The target is a helix-hairpin-helix domain-containing protein from Actinomycetes, possibly one domain of a longer chain: MARPHERRQRRAEARRILDRDPALARELRIGRPDLPRQFDDGGLVDINHVPVAILATLPGFTPELAERVARSRDEHHGFAFVQELEVYANLPGGLADELAERLVFLR
The binder is a nanobody, numbered sequentially along the chain, and the first current lead is this sequence: QVQLVESGGGLVQAGGSLRLSCAASGFSISSYAMWWYRQAPGKEREWVAAIWKDGSATWYADSVKGRFTISRDNAKNTVYLQMNSLKPEDTAVYYCNVLIWDPDGDLYQYWGQGTQVTVSA

This is the structural model for those sequences.
């Protein structure tokens, strides 16, 4: 199973869709593993819209960190990129970089 | 092979209670958060409740807070949804779900087949 290369390619395709056609990205539910969908985005997570329970499943997250991120995204009306997430939610060092490949930031 | 099997659905009058079970096989639920979702006729599937891998945190959709309780028994590899004060609006197929991160950081989602809950007026 060529999962690593195929998953990376699917994530790249999903990111291209998000960049060029945000309405289609929403229709395909890119970044929404919590919703039923047919499009395989390679494992992306939209940090701005997934339920807090999904945030808690991210590598390195705890329930407490997930709740802090959820509050911060509400206060700041979402995050635009991973460093904004790191600063506003006070992520542990290095965690934002580990997650950057998997996160998207739909507005 | 990861498998989730829901049970405990049925017909109940408004105000009644049901307890759903989700028996997992092919993996240990002790390592993962577990979820319940539901899908009402003509509507999209929606998240209902979630529970952290050790049970120390639970989360609920606003529509069920105070009425539904998610719990887990890791020794039995089973998750439960206690549904009290049921309303006709709770009528749906209820699904158990797990998200599993593999070693490469990829996310895989697994669903059960669902169990029907019907709440009559």
């Amino acid at each position: 199973m060529a999962r690593p290369h195929e998953r990376r390619q699917r994530r790249a395709e999903a990111r291209r869709i998000l960049d060029r056609d945000p309405a289609l990205a929403r229709e395909l539910r890119i970044g929404r593993p919590d919703l039923p969908r047919q499009f395989d985005d390679g494992g992306l997570v939209d940090i701005n819209h997934v339920p807090v329970a999904i945030l808690a499943t991210l590598p390195g997250f705890t329930p407490e960190l997930a709740e802090r991120v959820a509050r911060s995204r509400d206060e700041h009306h979402g995050f635009a990129f991973v460093q904004e997430l790191e600063v506003y939610a006070n992520l542990p060092g290095g965690l934002a970089d580990e997650l950057a490949e998997r996160l998207v930031f739909l507005r | 092979q990861v498998q989730l099997v829901e049970s405990g659905g049925g017909l109940v009058q408004a105000g009644g209670s049901l307890r759903l079970s989700c028996a997992a096989s092919g993996f240990s639920i002790s390592s993962y958060a577990m979820w319940w979702y539901r899908q009402a006729p003509g509507k999209e599937r929606e998240w209902v409740a979630a529970i952290w891998k050790d049970g120390s945190a639970t989360w609920y959709a606003d529509s069920v807070k105070g009425r539904f309780t998610i719990s887990r028994d890791n020794a039995k590899n089973t998750v439960y949804l206690q549904m009290n004060s049921l309303k006709p609006e709770d009528t749906a197929v209820y699904y158990c779900n797990v998200l599993i991160w593999d070693p490469d950081g990829d996310l895989y989602q697994y669903w059960g087949q669902g169990t029907q809950v019907t709440v009559s007026a």

The site combines several parts of the target. One helix offers V52, A53, I54, A56 and T57, and the loop after it offers L58, P59, T62 and P63. A second helix brings L99 and R102, while R7 and R11 add positive charge. Loops around P33 to P36 and G43 to V45 complete the surface. The starting nanobody has no confidently modelled placement here. Everything below is computed, not measured: the structures are models, and each binding change reflects how a structure prediction model scores that variant's interface.

What happens if the proline at 103, in the binder's CDR3, becomes glycine (P103G)? The mutant is expected to be a weaker binder, so the starting sequence remains the current lead. Neither the proline nor the glycine has a reliable position against the target, so the contacts cannot explain the drop.

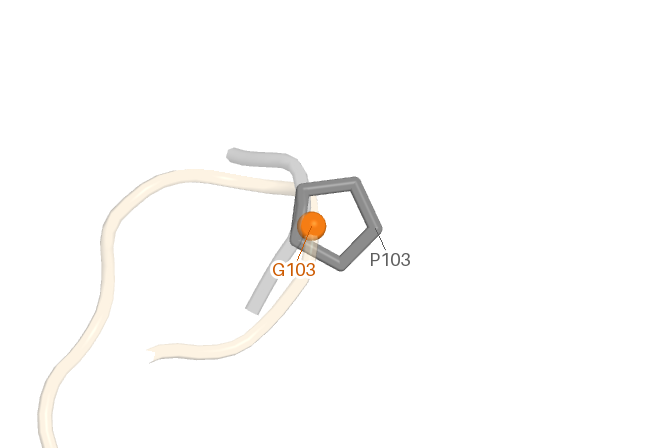
P103G, with the old side chain in gray and the new one in orange; no target residue is close enough to be drawn. The close-ups each come from a single predicted structure, whose polar contacts are dashed; the text follows the consensus of the predictions, so the two can differ.

D104, also in CDR3, carries a negative charge. What does D104A do by removing it? Predicted affinity is essentially unchanged, and the current lead stays as it is. With no confident placement before or after, the model gives no contact to reason from.

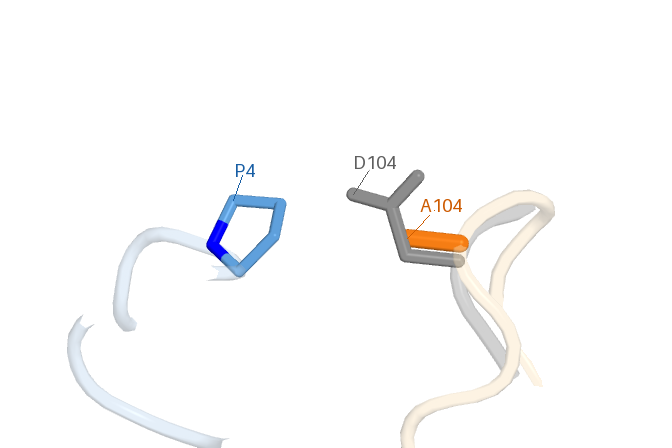
D104A, shown with the target's P4.

Now three changes arrive together: A33I in CDR1, with P103G and D104N in CDR3. How does this mutant compare? It is predicted to boost binding by a large margin and becomes the current lead. I33 now packs against the target's A56 and T57. N104 packs against P4, and its backbone hydrogen-bonds to R102, while G103 makes no lasting contact. The larger hydrophobic side chain at 33 probably suits that helix, but the three changes are not separated, so none can claim the gain.

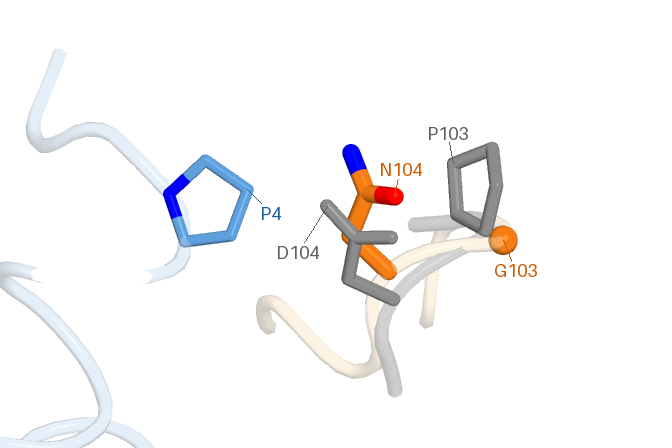
P103G and D104N, shown with the target's P4.

What if L99R, G105V and D106N are made together in CDR3? This mutant is expected to be a much weaker binder, and the current lead is kept. The binder's L99 made only slight contact with I54 and T57; R99 packs on I54 and hydrogen-bonds to the backbone of P33. The backbone hydrogen bond from position 105 moves from R102 to R11. N106 still packs on R7 and adds a hydrogen bond to it, but W101 loses V45. One possible cost is the aspartate's negative charge, lost beside arginines, though the trio hides each change's share.

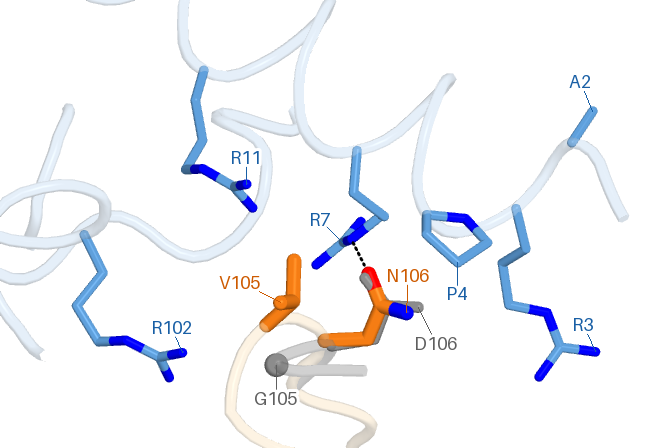
G105V and D106N, shown with the target's A2, R3, P4, R7, R11 and R102.

Can a longer acid and a larger ring help? Consider N104G, D106E and L107F together. The mutant is predicted to diminish binding, so the current lead stands. E106 forms salt bridges with R7, R11 and R102, and F107 packs on P33 and G43 while its backbone hydrogen-bonds to R7. Y110 also gains packing on M1. Against that, G104 loses the packing on P4 and the backbone hydrogen bond to R102, and W101 leaves V45. The contact changes point both ways and do not settle which change is costly.

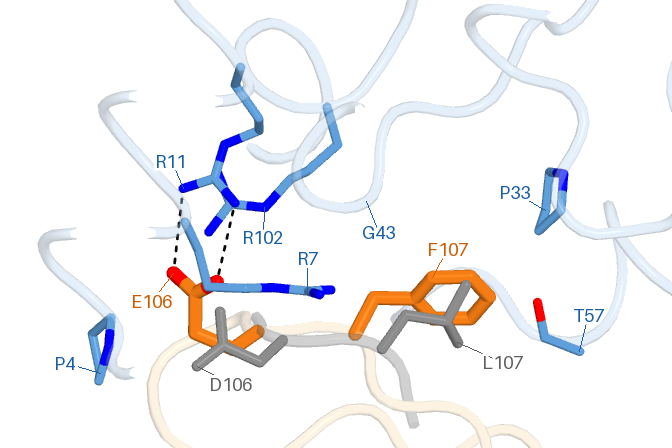
D106E and L107F, shown with the target's P4, R7, R11, P33, G43, T57 and R102.

W35 lies in CDR1, against the target's A53 and I54. What does W35N do? Predicted affinity is lower, and the current lead does not change. N35 only grazes A53. Y37 gains packing on D34 and a hydrogen bond to its backbone, and R45 picks up P36, but E44 loses P36, W52 loses T62 and W101 loses R102. A small polar side chain likely makes a poor substitute for a broad aromatic one on this hydrophobic patch.

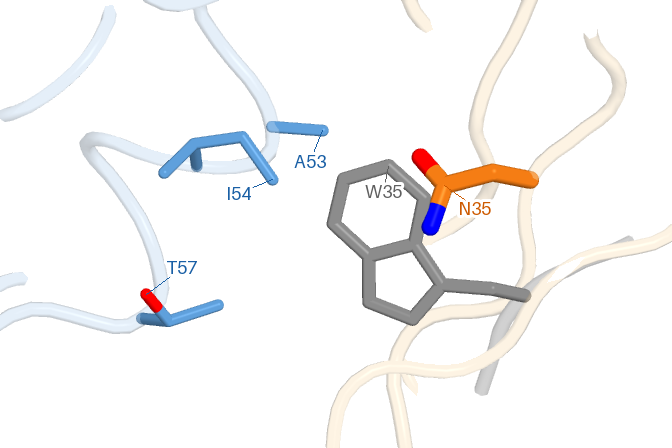
W35N, shown with the target's A53, I54 and T57.

What if D106 alone becomes threonine (D106T)? The mutant is expected to be a far weaker binder; the current lead holds. T106 still packs on R7 and even gains a hydrogen bond to R11. What it lacks is negative charge, which probably matters in this arginine-rich corner.

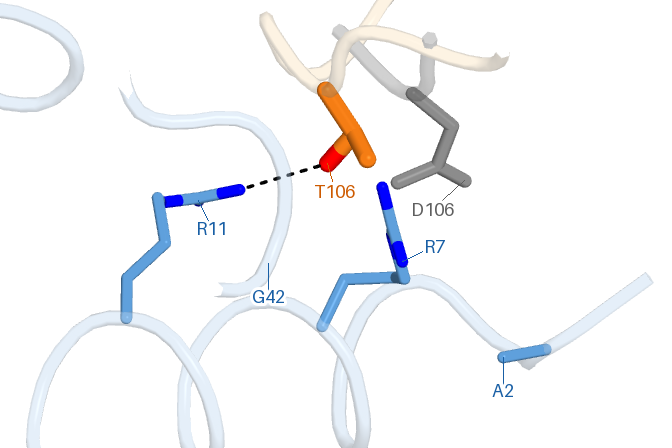
D106T, shown with the target's A2, R7, R11 and G42.

L107 packs on P33. Is a polar side chain tolerable there, as in L107Q? This mutant is predicted to boost binding, and it becomes the current lead. Q107 gives up P33, packs on G43, and makes a backbone hydrogen bond to R7; nearby, the binder's L99 gains T57. The polar side chain may suit this loop-lined edge better. The backbone bond is not a sufficient explanation, since F107 made it too in a mutant that lost.

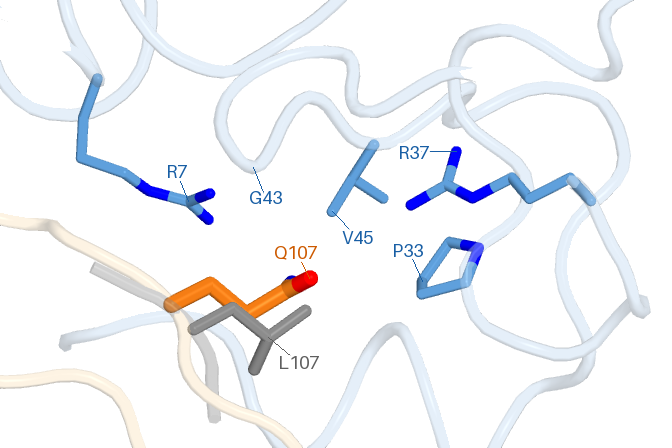
L107Q, shown with the target's R7, P33, R37, G43 and V45.

How much depends on the isoleucine at 33? I33N puts it to the test. Predicted affinity is much lower, so the current lead remains. I33 packed on A56 and T57, whereas N33 has no confident placement. The likely reason is that polar asparagine gives up hydrophobic contact with the helix.

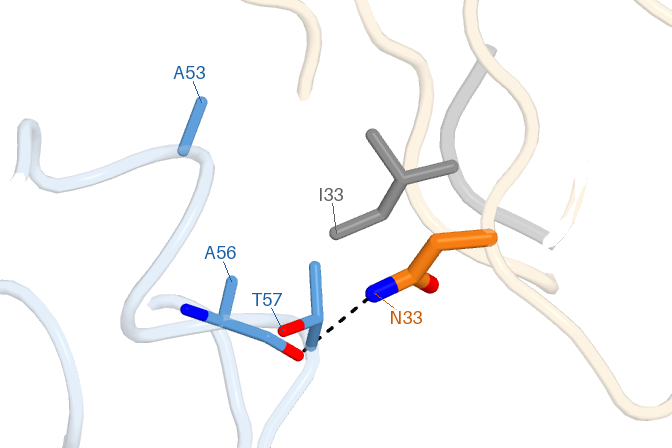
I33N, shown with the target's A53, A56 and T57.

G105 has no side chain to offer, only a backbone hydrogen bond to R102. What does G105L bring? Binding is predicted to be far stronger, and the mutant becomes the current lead. L105 keeps the backbone bond and packs on the target's P59, L99 and R102. The binder's L99 trades T57 for P33, and Y108 gains R7. W101's hydrogen bond to the backbone of T57 and D106's salt bridge with R11 both disappear. The added hydrophobic contact plausibly outweighs those losses.

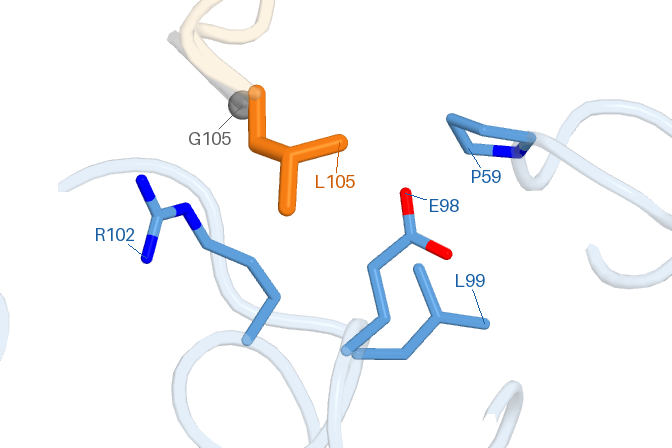
G105L, shown with the target's P59, E98, L99 and R102.

What follows from N104G, D106P and Q107L in one mutant? It is expected to be a much weaker binder, and the current lead is retained. G104 loses its backbone hydrogen bond to R102, P106 makes only marginal contact with R7 and G43, and L107 has no lasting contact. Elsewhere, I33 loses T57, W52 loses T62 and the binder's L99 loses P33. Losing the charge at 106 may contribute, but the three effects cannot be divided.

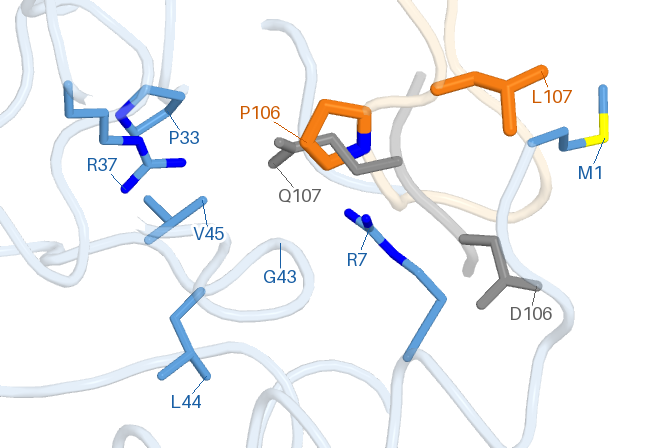
D106P and Q107L, shown with the target's M1, R7, P33, R37, G43, L44 and V45.

Next come W35S in CDR1 with L99F and Y108M in CDR3. Does the set help? Predicted affinity falls sharply, leaving the current lead in place. S35 scarcely reaches A53. F99 keeps P33 and adds I54 and T57, while M108 swaps R7 for M1. R45 gains P36, and W47 and the binder's A50 gain A53; E44 loses P36, W59 loses A53 and L105 loses the target's L99. The small serine probably leaves the patch under position 35 poorly covered, but the blame cannot be assigned to one change.

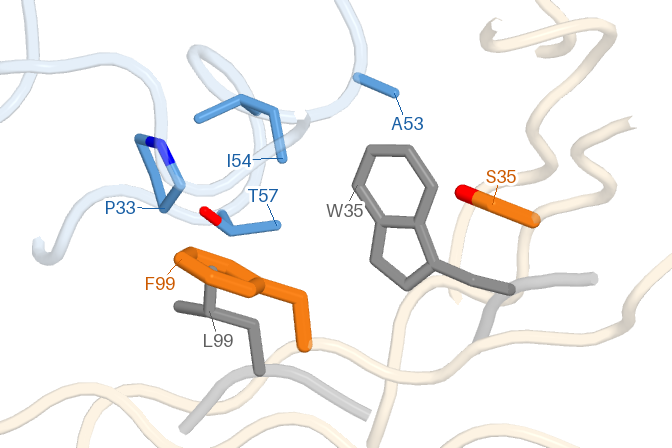
W35S and L99F, shown with the target's P33, A53, I54 and T57.

W101 packs on V45, T57, L58, P59 and R102, and hydrogen-bonds to T57. What does W101N leave of that? Binding is predicted to be far weaker, and the current lead is unchanged. Only a light touch on T57 survives. D106 gains salt bridges with R7, R11 and R102, yet L105 loses the target's L99 and its backbone bond to R102, and the binder's L99 loses P33. Asparagine is likely too small and polar to replace the tryptophan.

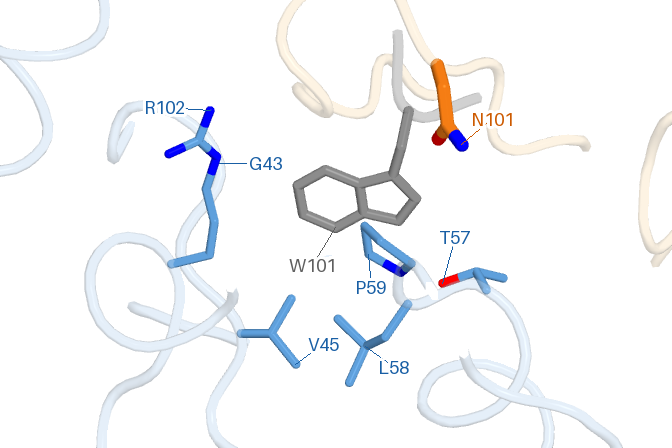
W101N, shown with the target's G43, V45, T57, L58, P59 and R102.

What becomes of Y108, which packs on R7, in Y108S? The mutant is expected to bind far more weakly, so the current lead survives. S108 has no confident placement. The loss of the aromatic ring beside the arginine is a reasonable explanation.

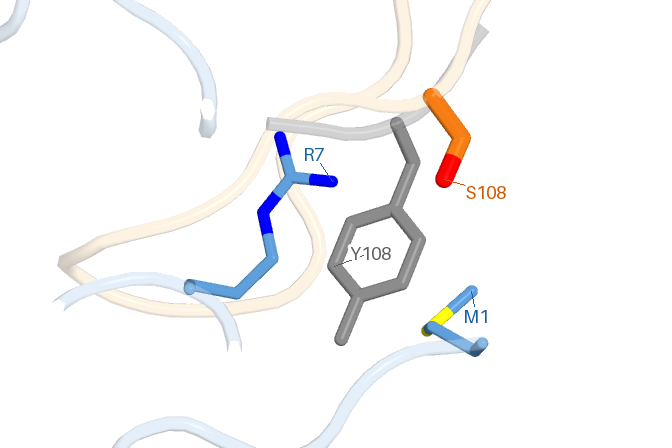
Y108S, shown with the target's M1 and R7.

Would a longer polar side chain serve at 101, as in W101Q? It is predicted to diminish binding greatly, and the current lead stays. Q101 also keeps only a faint contact with T57. D106 gains a salt bridge with R7, but W52 loses T62, the binder's L99 loses P33 and N104 loses its backbone bond to R102. Extra length apparently does not make up for the missing aromatic surface.

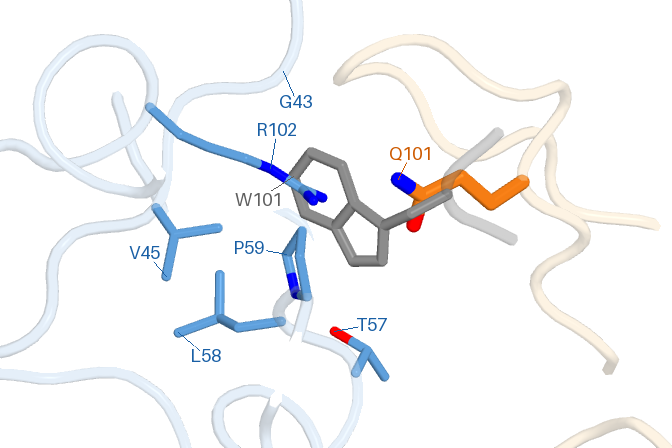
W101Q, shown with the target's G43, V45, T57, L58, P59 and R102.

Could a hydrophobic side chain work at 106? D106L asks that. Predicted affinity is far lower; the current lead persists. L106 packs on A2 as well as R7, but the binder's L99 loses P33, and W101 loses V45 and its hydrogen bond to T57. As with threonine, the missing negative charge is a likely cause.

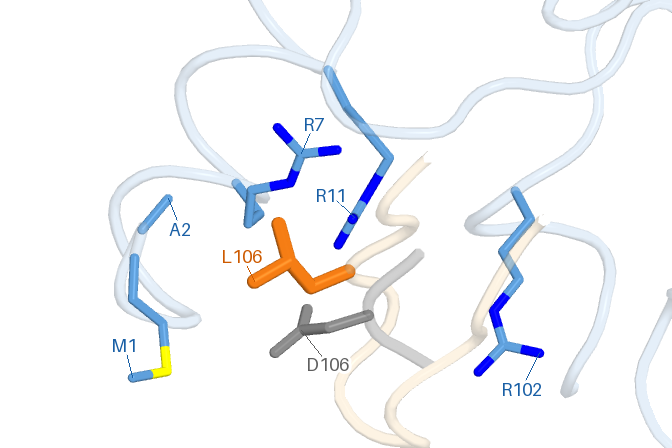
D106L, shown with the target's M1, A2, R7, R11 and R102.

The binder's L99 packs on P33. What does L99N do? This mutant is expected to be a much weaker binder, and the current lead is kept. N99 holds no lasting contact, and W101 loses V45, R102 and its hydrogen bond to T57. D106 gains salt bridges with R7 and R11. Replacing a hydrophobic side chain with a polar one probably costs the packing here.

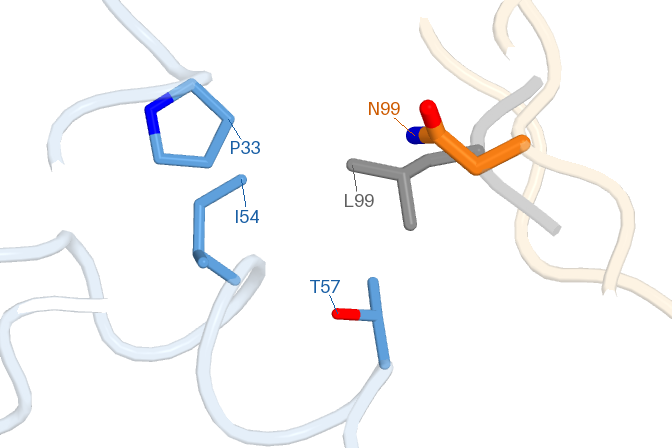
L99N, shown with the target's P33, I54 and T57.

Finally, what if Y108 becomes arginine (Y108R)? Binding is predicted to be much weaker, and the current lead is not replaced. R108 packs on M1 instead of R7. D106 gains salt bridges with R7 and R11, while W101 loses V45 and shifts its hydrogen bond from T57's side chain to its backbone; the binder's L99 loses P33. A positive charge is likely unwelcome so near the target's arginines.

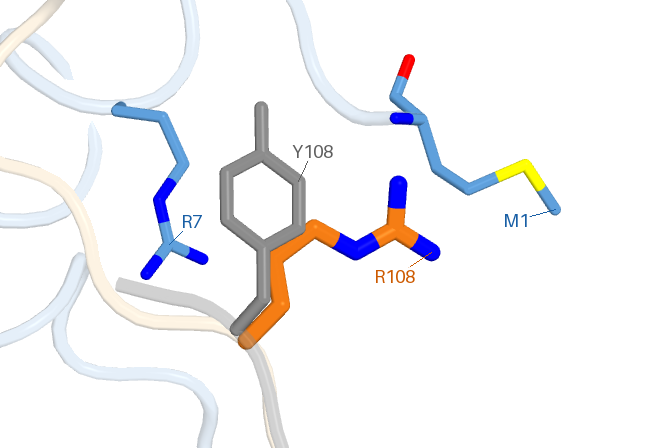
Y108R, shown with the target's M1 and R7.

The best design overall is therefore the mutant that introduced G105L, which carries A33I, P103G, D104N, G105L and L107Q: QVQLVESGGGLVQAGGSLRLSCAASGFSISSYIMWWYRQAPGKEREWVAAIWKDGSATWYADSVKGRFTISRDNAKNTVYLQMNSLKPEDTAVYYCNVLIWDGNLDQYQYWGQGTQVTVSA

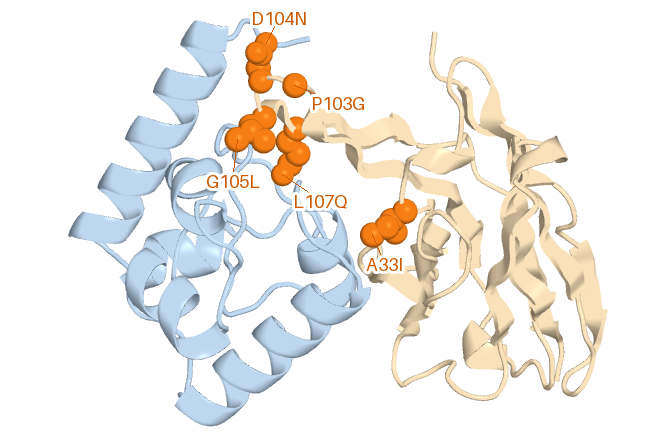
The whole final complex, target in pale blue and binder in pale orange, with side chains that differ from the start as orange spheres.

What does this target want from a binder? The predictions favor hydrophobic side chains against its helices and neighboring loops: isoleucine at 33, tryptophan at 35 and 101, and leucine at 99 and 105. Asparagine loses at 33, 35, 99 and 101 when tested alone. Size alone is no guide: valine at 105 and phenylalanine at 99 appear only in losing combinations, so their own effects stay open.

Beside R7 and R11, the predictions favor aspartate at 106 and tyrosine at 108. Threonine and leucine fail at 106, as do serine and arginine at 108. Glutamine beats leucine at 107. At 104, asparagine belongs to the best design, but its share is unproven; glycine there occurs only in losing combinations. Glycine at 103 is also unresolved, since it loses alone in the starting sequence yet sits in the winning trio.

W47, W52 and W59 pack on the target too, and E44 forms a salt bridge with R29, but none of these was varied. The predictions advise against polar replacements in the hydrophobic core, and against removing the negative charge at 106. They also warn against counting salt bridges: several mutants gain them at D106 and are still expected to bind far more weakly.